# Fitting a helical minibinder to a DUF6083 protein

Our target is a DUF6083 domain-containing protein from Streptomyces, or possibly one domain of it. The site we are looking at spans strands, loops and helices, and it combines aromatic side chains with positively charged arginines.

Here is the target: MTATLVRAEHGQPLPERAEAVPSPGAGKPMTCRYCLAPGRWHTTVGGAWIPMEPDPFPAYRVPARHRWRIAPDGTALPLGRAVPADTCRVSHFSVCPARPAPLESPELLARWRSHGGRG

And here is the starting minibinder: NAFRKIMRKIYSKLKKTLEILKPYMSIKELKEVKKILFDLKNILLKLLKNNKFSPEMESDIKFLSAFSQEMHDEYQEEIKKKEKAEKAQ

Backbone model:
Amino acid sequence: MTATLVRAEHGQPLPERAEAVPSPGAGKPMTCRYCLAPGRWHTTVGGAWIPMEPDPFPAYRVPARHRWRIAPDGTALPLGRAVPADTCRVSHFSVCPARPAPLESPELLARWRSHGGRG
Amino acid sequence: NAFRKIMRKIYSKLKKTLEILKPYMSIKELKEVKKILFDLKNILLKLLKNNKFSPEMESDIKFLSAFSQEMHDEYQEEIKKKEKAEKAQ
């Protein structure tokens, strides 16, 4: 298949077809400058940085506009409501206590509170 | 220390202005702010590319550029919402 996608150097590169196993796509560790929560830096298709919560969320508990997926190369892509997925990733900006409380989602609100949000 | 204080003030003021005023803005005003946020994000990315900063400054600049993009996207959503409401009249 796609030998030109030779990868990540964390071990032996494999000629992997669109295999779901991300190699260096885990993102760069980061700590939020405002709430000190840990996260991971990724980039979007447009080249912007986006800080991601480090753990996946159950997708059905996250409003569609907040659902992301991480491609094998580490690119963050909107997931939306059209893709049936068990989990998704969520931007730290959706749950940072410096942002308004995410009252529409008990799952995001719980994370917001765990980062020090009060409300 | 002084740099961190300045960045927190900028973040707090941007947050207040951008979030509180958003529902009161016309589509034209929203588009103007969206463009400013896009330009700010790109200027900050260019600064990161073209300069060496201390690790603390690099982190703050990266964070502000990411926040600028986040607010740009929220303004785009508000524009879509208002455009849809106008067409439904």

On the binder's third helix, Phe63, Ala66 and Phe67 meet an aromatic patch formed by target Trp41, Trp49 and Phe93. Binder Asp60 makes a salt bridge with target Arg33, while binder Glu19, Glu70 and Glu74 pair with target Arg99.

Every structure and change in binding here is computed, with nothing measured in the lab. We compare each candidate with the baseline, the best design so far, on which it is built.

## R8Y/D60W/A66L

We begin with R8Y/D60W/A66L, whose predicted binding is far weaker than the baseline's. The candidate cannot be placed reliably, so we reason from the old contacts. Binder Arg8 only grazes the target, but replacing Asp60 removes the charge that pairs with target Arg33, and leucine may crowd the aromatic patch where Ala66 fits. We cannot separate these effects.

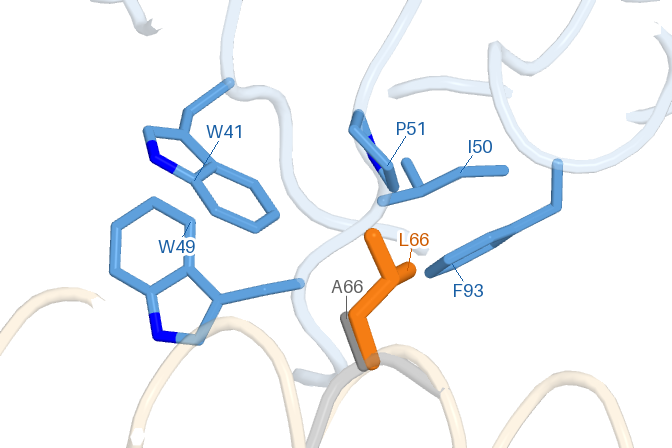
A66L laid onto the earlier pose near target Trp41, Trp49 and Phe93, with the old side chain gray, the new one orange and target residues blue. Only one of the repeated predictions is pictured each time, with dashes for its possible hydrogen bonds; a bond that most other predictions lack is treated as absent in the text.

## E56L/M71W

Carrying E56L/M71W, the modelled complex appears far less stable. Both third-helix positions start at the fringe of the interface, and neither new side chain gains a firm contact. Meanwhile, binder Lys15 leaves target Ala98 and Arg99, and binder Glu19 loses its salt bridge, which suggests that the first helix is disturbed.

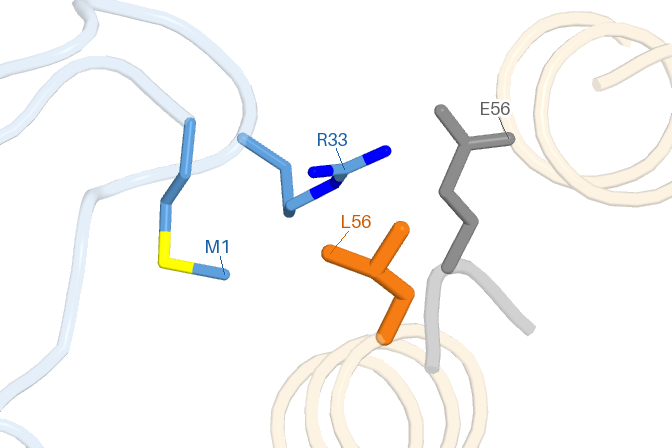
E56L, with target Met1 and Arg33.

## M7S/L45R/F67R

Next the binder is changed by M7S/L45R/F67R, and what follows is a large predicted loss of binding. No dependable pose emerges. Of the three original residues, only Phe67 rests firmly on the target, against Phe93. An arginine there might be repelled by target Arg99, and losing three hydrophobic side chains could also loosen the binder's fold.

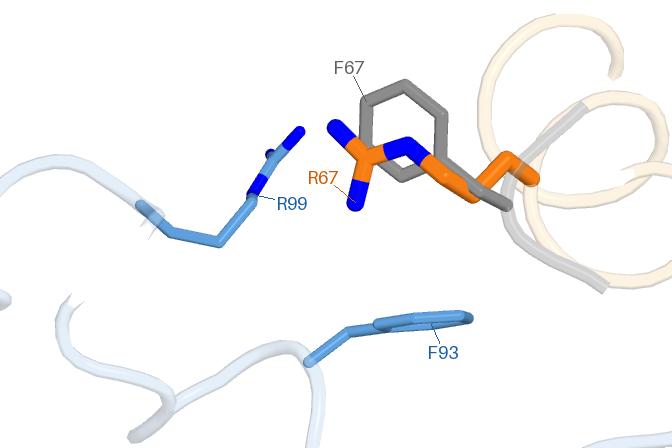
F67R, with target Phe93 and Arg99.

## S65T

Upon S65T, the complex is expected to form less readily. Threonine adds a methyl group to the third helix and settles against target Trp49, which serine only brushes. Binder Leu45 and Leu48 also reach that tryptophan, but Ala66 loses it. Perhaps the original packing suits this ring better, even with fewer residues involved.

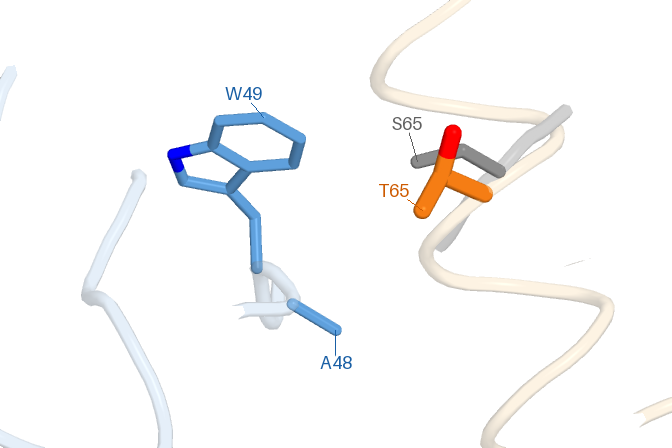
S65T, with target Ala48 and Trp49.

## E19S/D60G

With E19S/D60G in place, computed binding falls sharply, and the binder's position becomes uncertain. In the baseline, binder Glu19 pairs with target Arg99 and lies against Pro100, while binder Asp60 pairs with target Arg33. Removing both acids plausibly releases two anchors, and glycine may also weaken the helix.

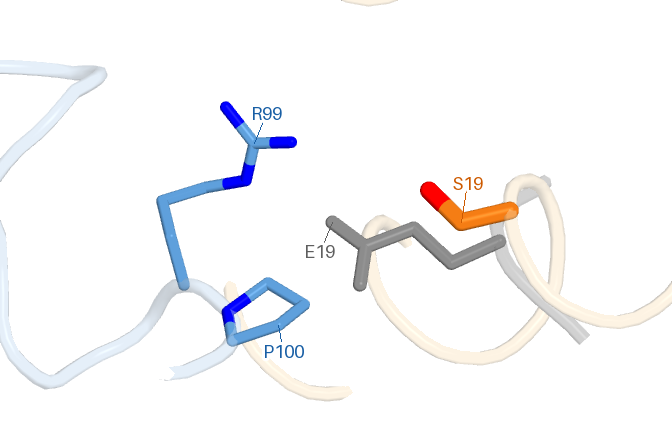
E19S laid onto the earlier pose, with target Arg99 and Pro100.

## F67V

By the model's reckoning, F67V makes a weaker binder. Valine still meets target Phe93 and adds Tyr34, but the first helix loses packing against target Ala98 and Pro100, and binder Arg8 and Lys15 now lie near target arginines. A short, branched side chain may be too small to hold the helices in their former arrangement.

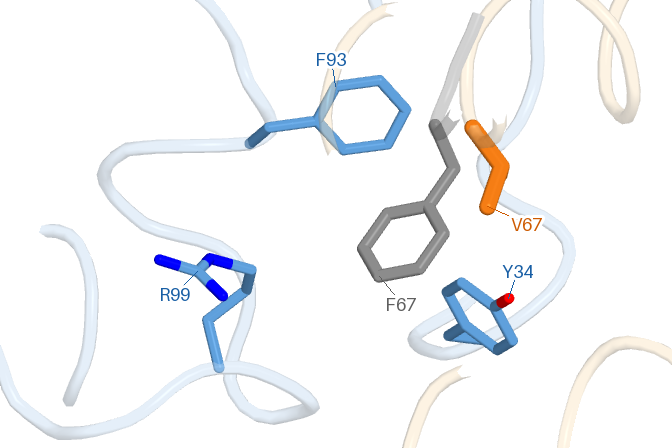
F67V, with target Tyr34, Phe93 and Arg99.

## E77Y

Now we assess E77Y, and its predicted binding is far stronger than the baseline's. The glutamate, late in the third helix, has no lasting partner on the target, whereas tyrosine lies against target Arg65. An aromatic ring offers arginine a broad, flat surface, which apparently outweighs the contacts that binder Lys15 and Glu74 lose with target Arg99. We carry E77Y forward.

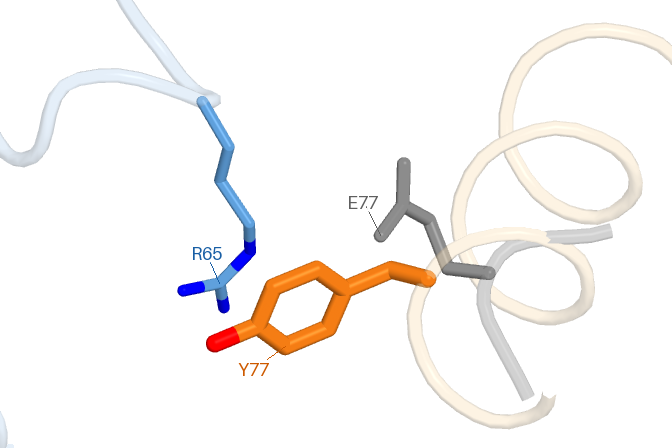
E77Y, with target Arg65.

## Y77Q

With Y77Q, the modelled complex looks much less stable than our new baseline. Glutamine only skims target Arg65. Binder Glu74 regains its bridge to target Arg99, and binder Arg8 meets target Tyr34, yet these do not compensate. That supports the idea that packing against Arg65 matters, and we keep the tyrosine.

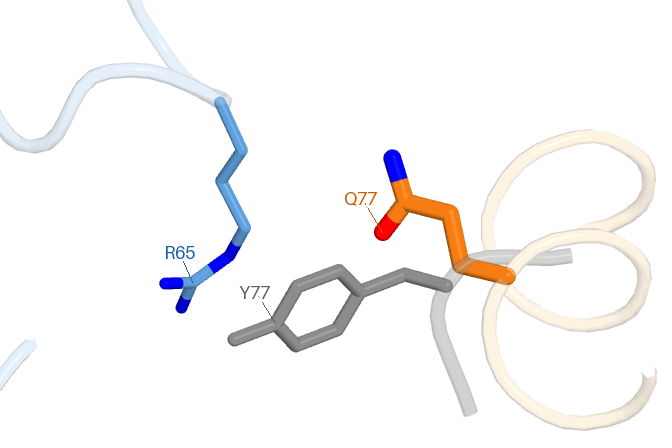
Y77Q, with target Arg65.

## F63M/F67W/E70T

We change the binder by F63M/F67W/E70T, and predicted binding is severely impaired, with no trustworthy pose. All three original residues touch target Phe93. Binder Phe63 also reaches target Met30, Cys32, Arg33 and Trp41, and binder Glu70 pairs with target Arg99. Reshaping so much of this face probably spoils the fit, though we cannot blame any one edit.

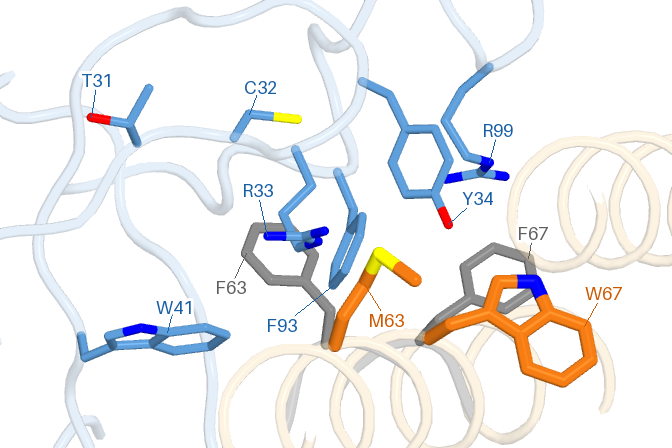
F63M and F67W laid onto the earlier pose, with target residues including Cys32, Trp41, Phe93 and Arg99.

## K15F/E70F

After K15F/E70F, the complex is predicted to form more readily. Binder position 15 gives up its hydrogen bond to the backbone of target Ala98 and keeps no regular contact. Position 70 trades its salt bridge for wider packing, across target Ser91, Phe93, Ser94 and Arg99. That makes Phe70 the likelier contributor, although the edits are not tested apart. Both join the baseline.

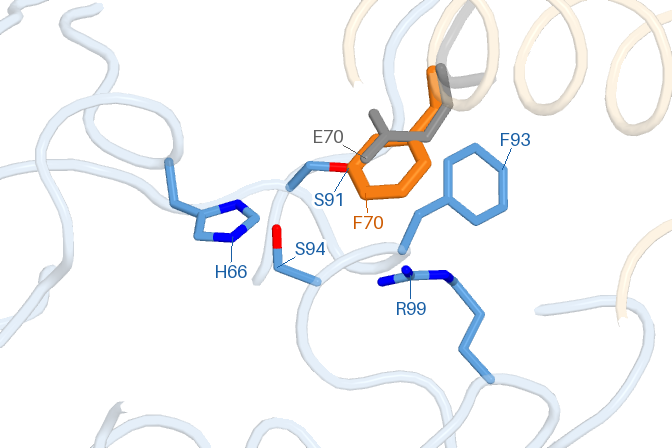
E70F, with target His66, Ser91, Phe93, Ser94 and Arg99.

## D60A

With D60A in place, computed binding drops steeply, and the binder has no reliable placement. Alanine cannot make the salt bridge that Asp60 forms with target Arg33. Because this is a single edit, and alanine is generally comfortable in a helix, the lost charge pair is the most likely explanation.

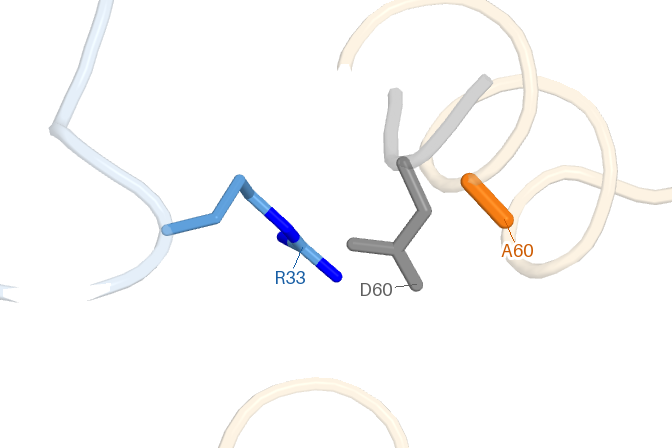
D60A laid onto the earlier pose, with target Arg33.

## K62L

The model rates K62L about as good a binder as the baseline. Leucine lies against target Trp41 and Trp49 just as lysine does, suggesting that these rings mainly use the side chain's hydrocarbon portion. Nearby, binder Phe63 gains target Thr31 while binder Ala66 loses target Trp49. We stay with lysine.

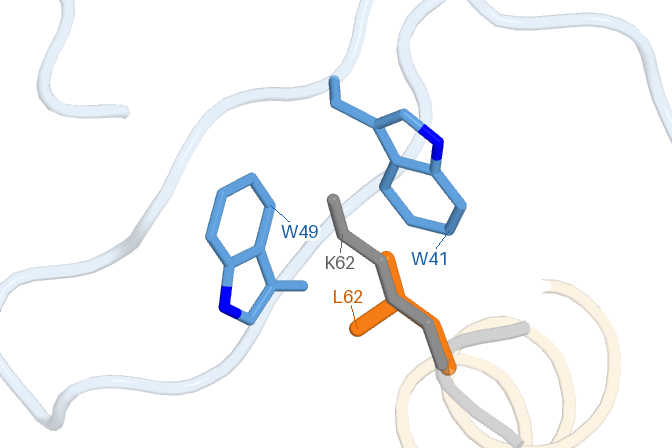
K62L, with target Trp41 and Trp49.

## Y11F/S59T/L64N

The next candidate is Y11F/S59T/L64N, and its predicted binding is stronger than the baseline's. On the third helix, Thr59 rests against target Arg33, which serine hardly reaches. On the first, Phe11 has less contact with target Tyr34 than tyrosine does, and binder position 64 has no consistent target contact either way. Threonine's extra methyl may explain the gain, but we can only credit the group, and all three go forward.

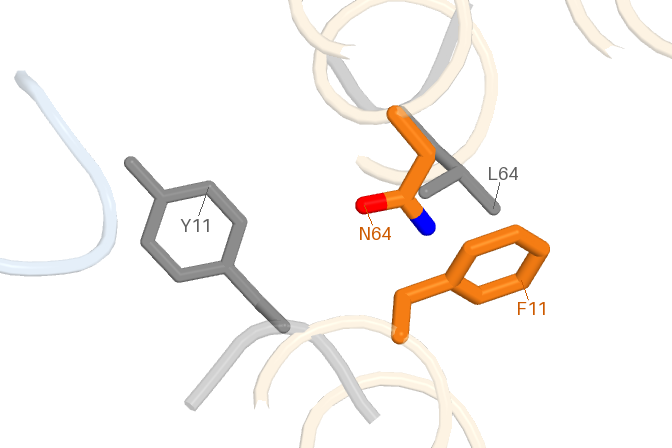
Y11F and L64N, with the old binder laid onto the new pose and no target residue near enough to draw.

## F63I/F70A/M71R

Carrying F63I/F70A/M71R, the complex appears far less stable in the prediction, and its arrangement is unresolved. The edits remove two binder rings, one against target Cys32, Arg33 and Tyr34, the other against target Ser91, Ser94 and Arg99, and both touching Phe93. Smaller side chains probably leave gaps, while Arg71 may add unwelcome positive charge near target Arg99.

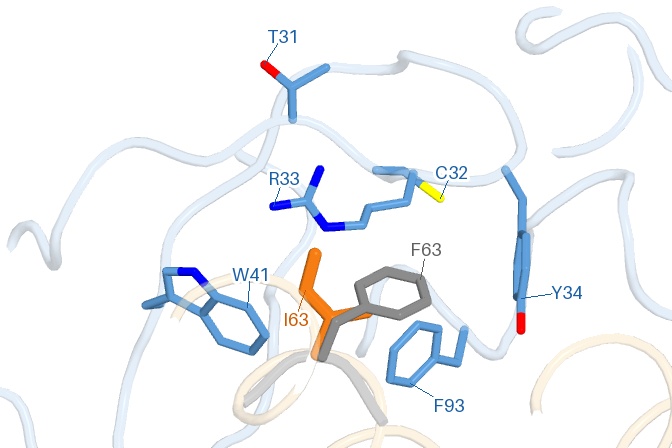
F63I laid onto the earlier pose, with target residues including Cys32, Arg33, Tyr34 and Phe93.

## K41D/F63V

The binder now takes K41D/F63V, and the result is a large loss in computed binding. Position 41, on the second helix, gives up only a glancing contact with target Ala48. Valine at 63 touches target Tyr34 and Trp41 but no longer reaches Cys32, Arg33 or Phe93. The missing ring is the likelier cause, though the charge reversal could contribute.

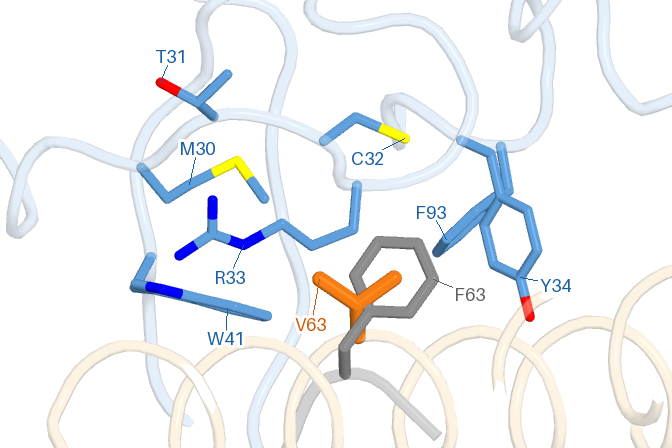
F63V, with target residues including Cys32, Arg33, Tyr34, Trp41 and Phe93.

## T59H/Y77E

Upon T59H/Y77E, the complex is expected to form about as readily. Binder His59 makes hydrogen bonds to target Arg33 and the backbone of Thr31, and also meets Trp41. Binder Glu77, unlike in the starting design, lies against target Arg65. Histidine's gains may offset the loss of tyrosine, or glutamate may serve adequately in this setting. Neither edit is kept.

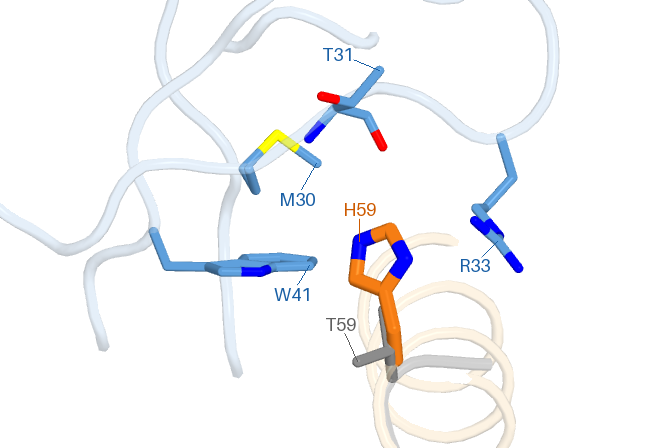
T59H, with target Met30, Thr31, Arg33 and Trp41.

## F67L

With F67L in place, predicted binding stays about level. Leucine preserves the packing against target Tyr34 and Phe93, although target Arg99 loses both this position's contact and its bridge to binder Glu74. Set beside the earlier valine, this suggests that hydrophobic reach matters more here than aromaticity. The baseline retains Phe67.

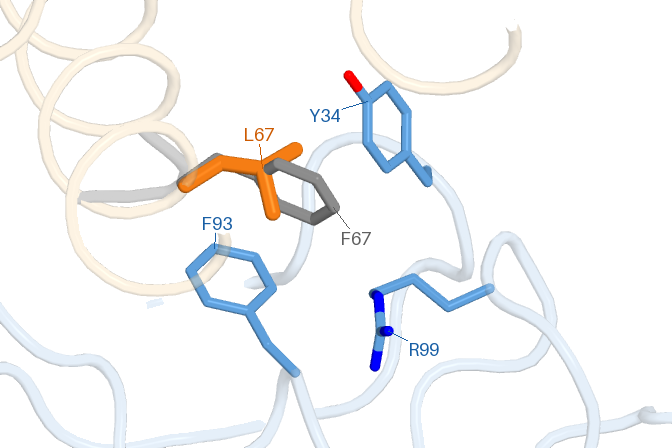
F67L, with target Tyr34, Phe93 and Arg99.

## L45A

By the model's estimate, L45A binds about as well as the baseline. Leucine on the second helix only grazes target Gly47 and Trp49, and alanine makes no persistent contact, so that light touch seems to contribute little. The baseline is unchanged.

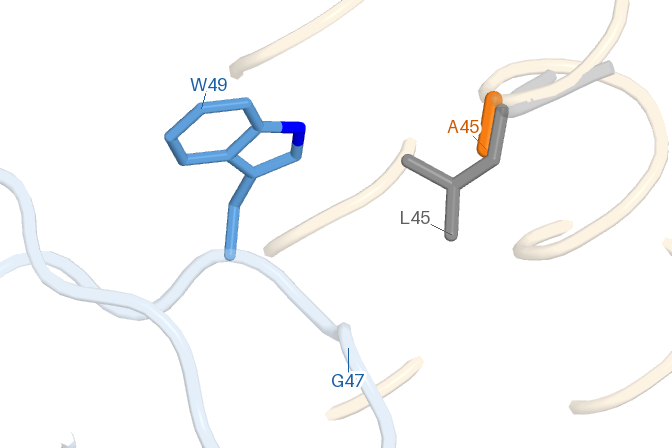
L45A, with target Gly47 and Trp49.

## Y11F/K15F/S59T/L64N/E70F/E77Y

The best design overall carries Y11F/K15F/S59T/L64N/E70F/E77Y. It is predicted to bind far better than the start, with a confidently modelled interface.

Here is its sequence: NAFRKIMRKIFSKLFKTLEILKPYMSIKELKEVKKILFDLKNILLKLLKNNKFSPEMETDIKFNSAFSQFMHDEYQYEIKKKEKAEKAQ

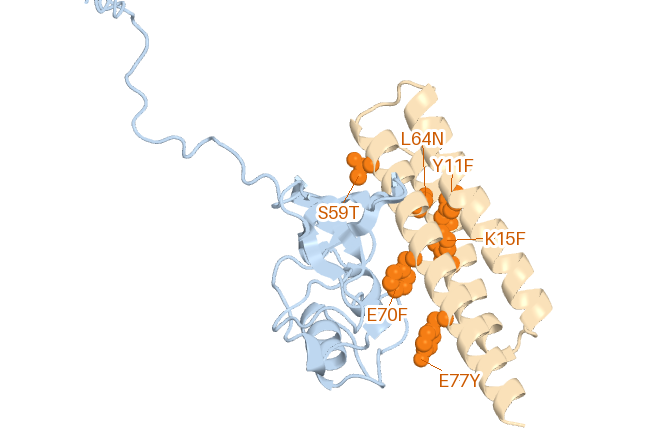
The whole final complex, with the target pale blue, the binder pale orange and side chains that differ from the start as orange spheres.

So what does this target want? The predictions favor a helix with a hydrophobic face against target Tyr34, Trp41, Trp49 and Phe93. On the binder, that means phenylalanine at 63 and 70, judging from grouped edits, and phenylalanine or leucine at 67. Position 62 accepts lysine or leucine, and the best design keeps a small alanine at 66.

Around that face, the predictions favor partners for the target's arginines. Binder Asp60 opposite target Arg33 is the clearest case, with binder Thr59 packing alongside. Tyrosine at binder position 77 suits target Arg65, although glutamate is tolerated together with His59. Binder Glu19 and Glu74 supply salt bridges to target Arg99.

The predictions argue against removing the acid at 60, or placing threonine at 65, valine at 67 or glutamine at 77, and every combination that replaces Phe63 fares far worse. They favor keeping the central packing snug while giving each flanking arginine an acid to pair with or a ring to lie against.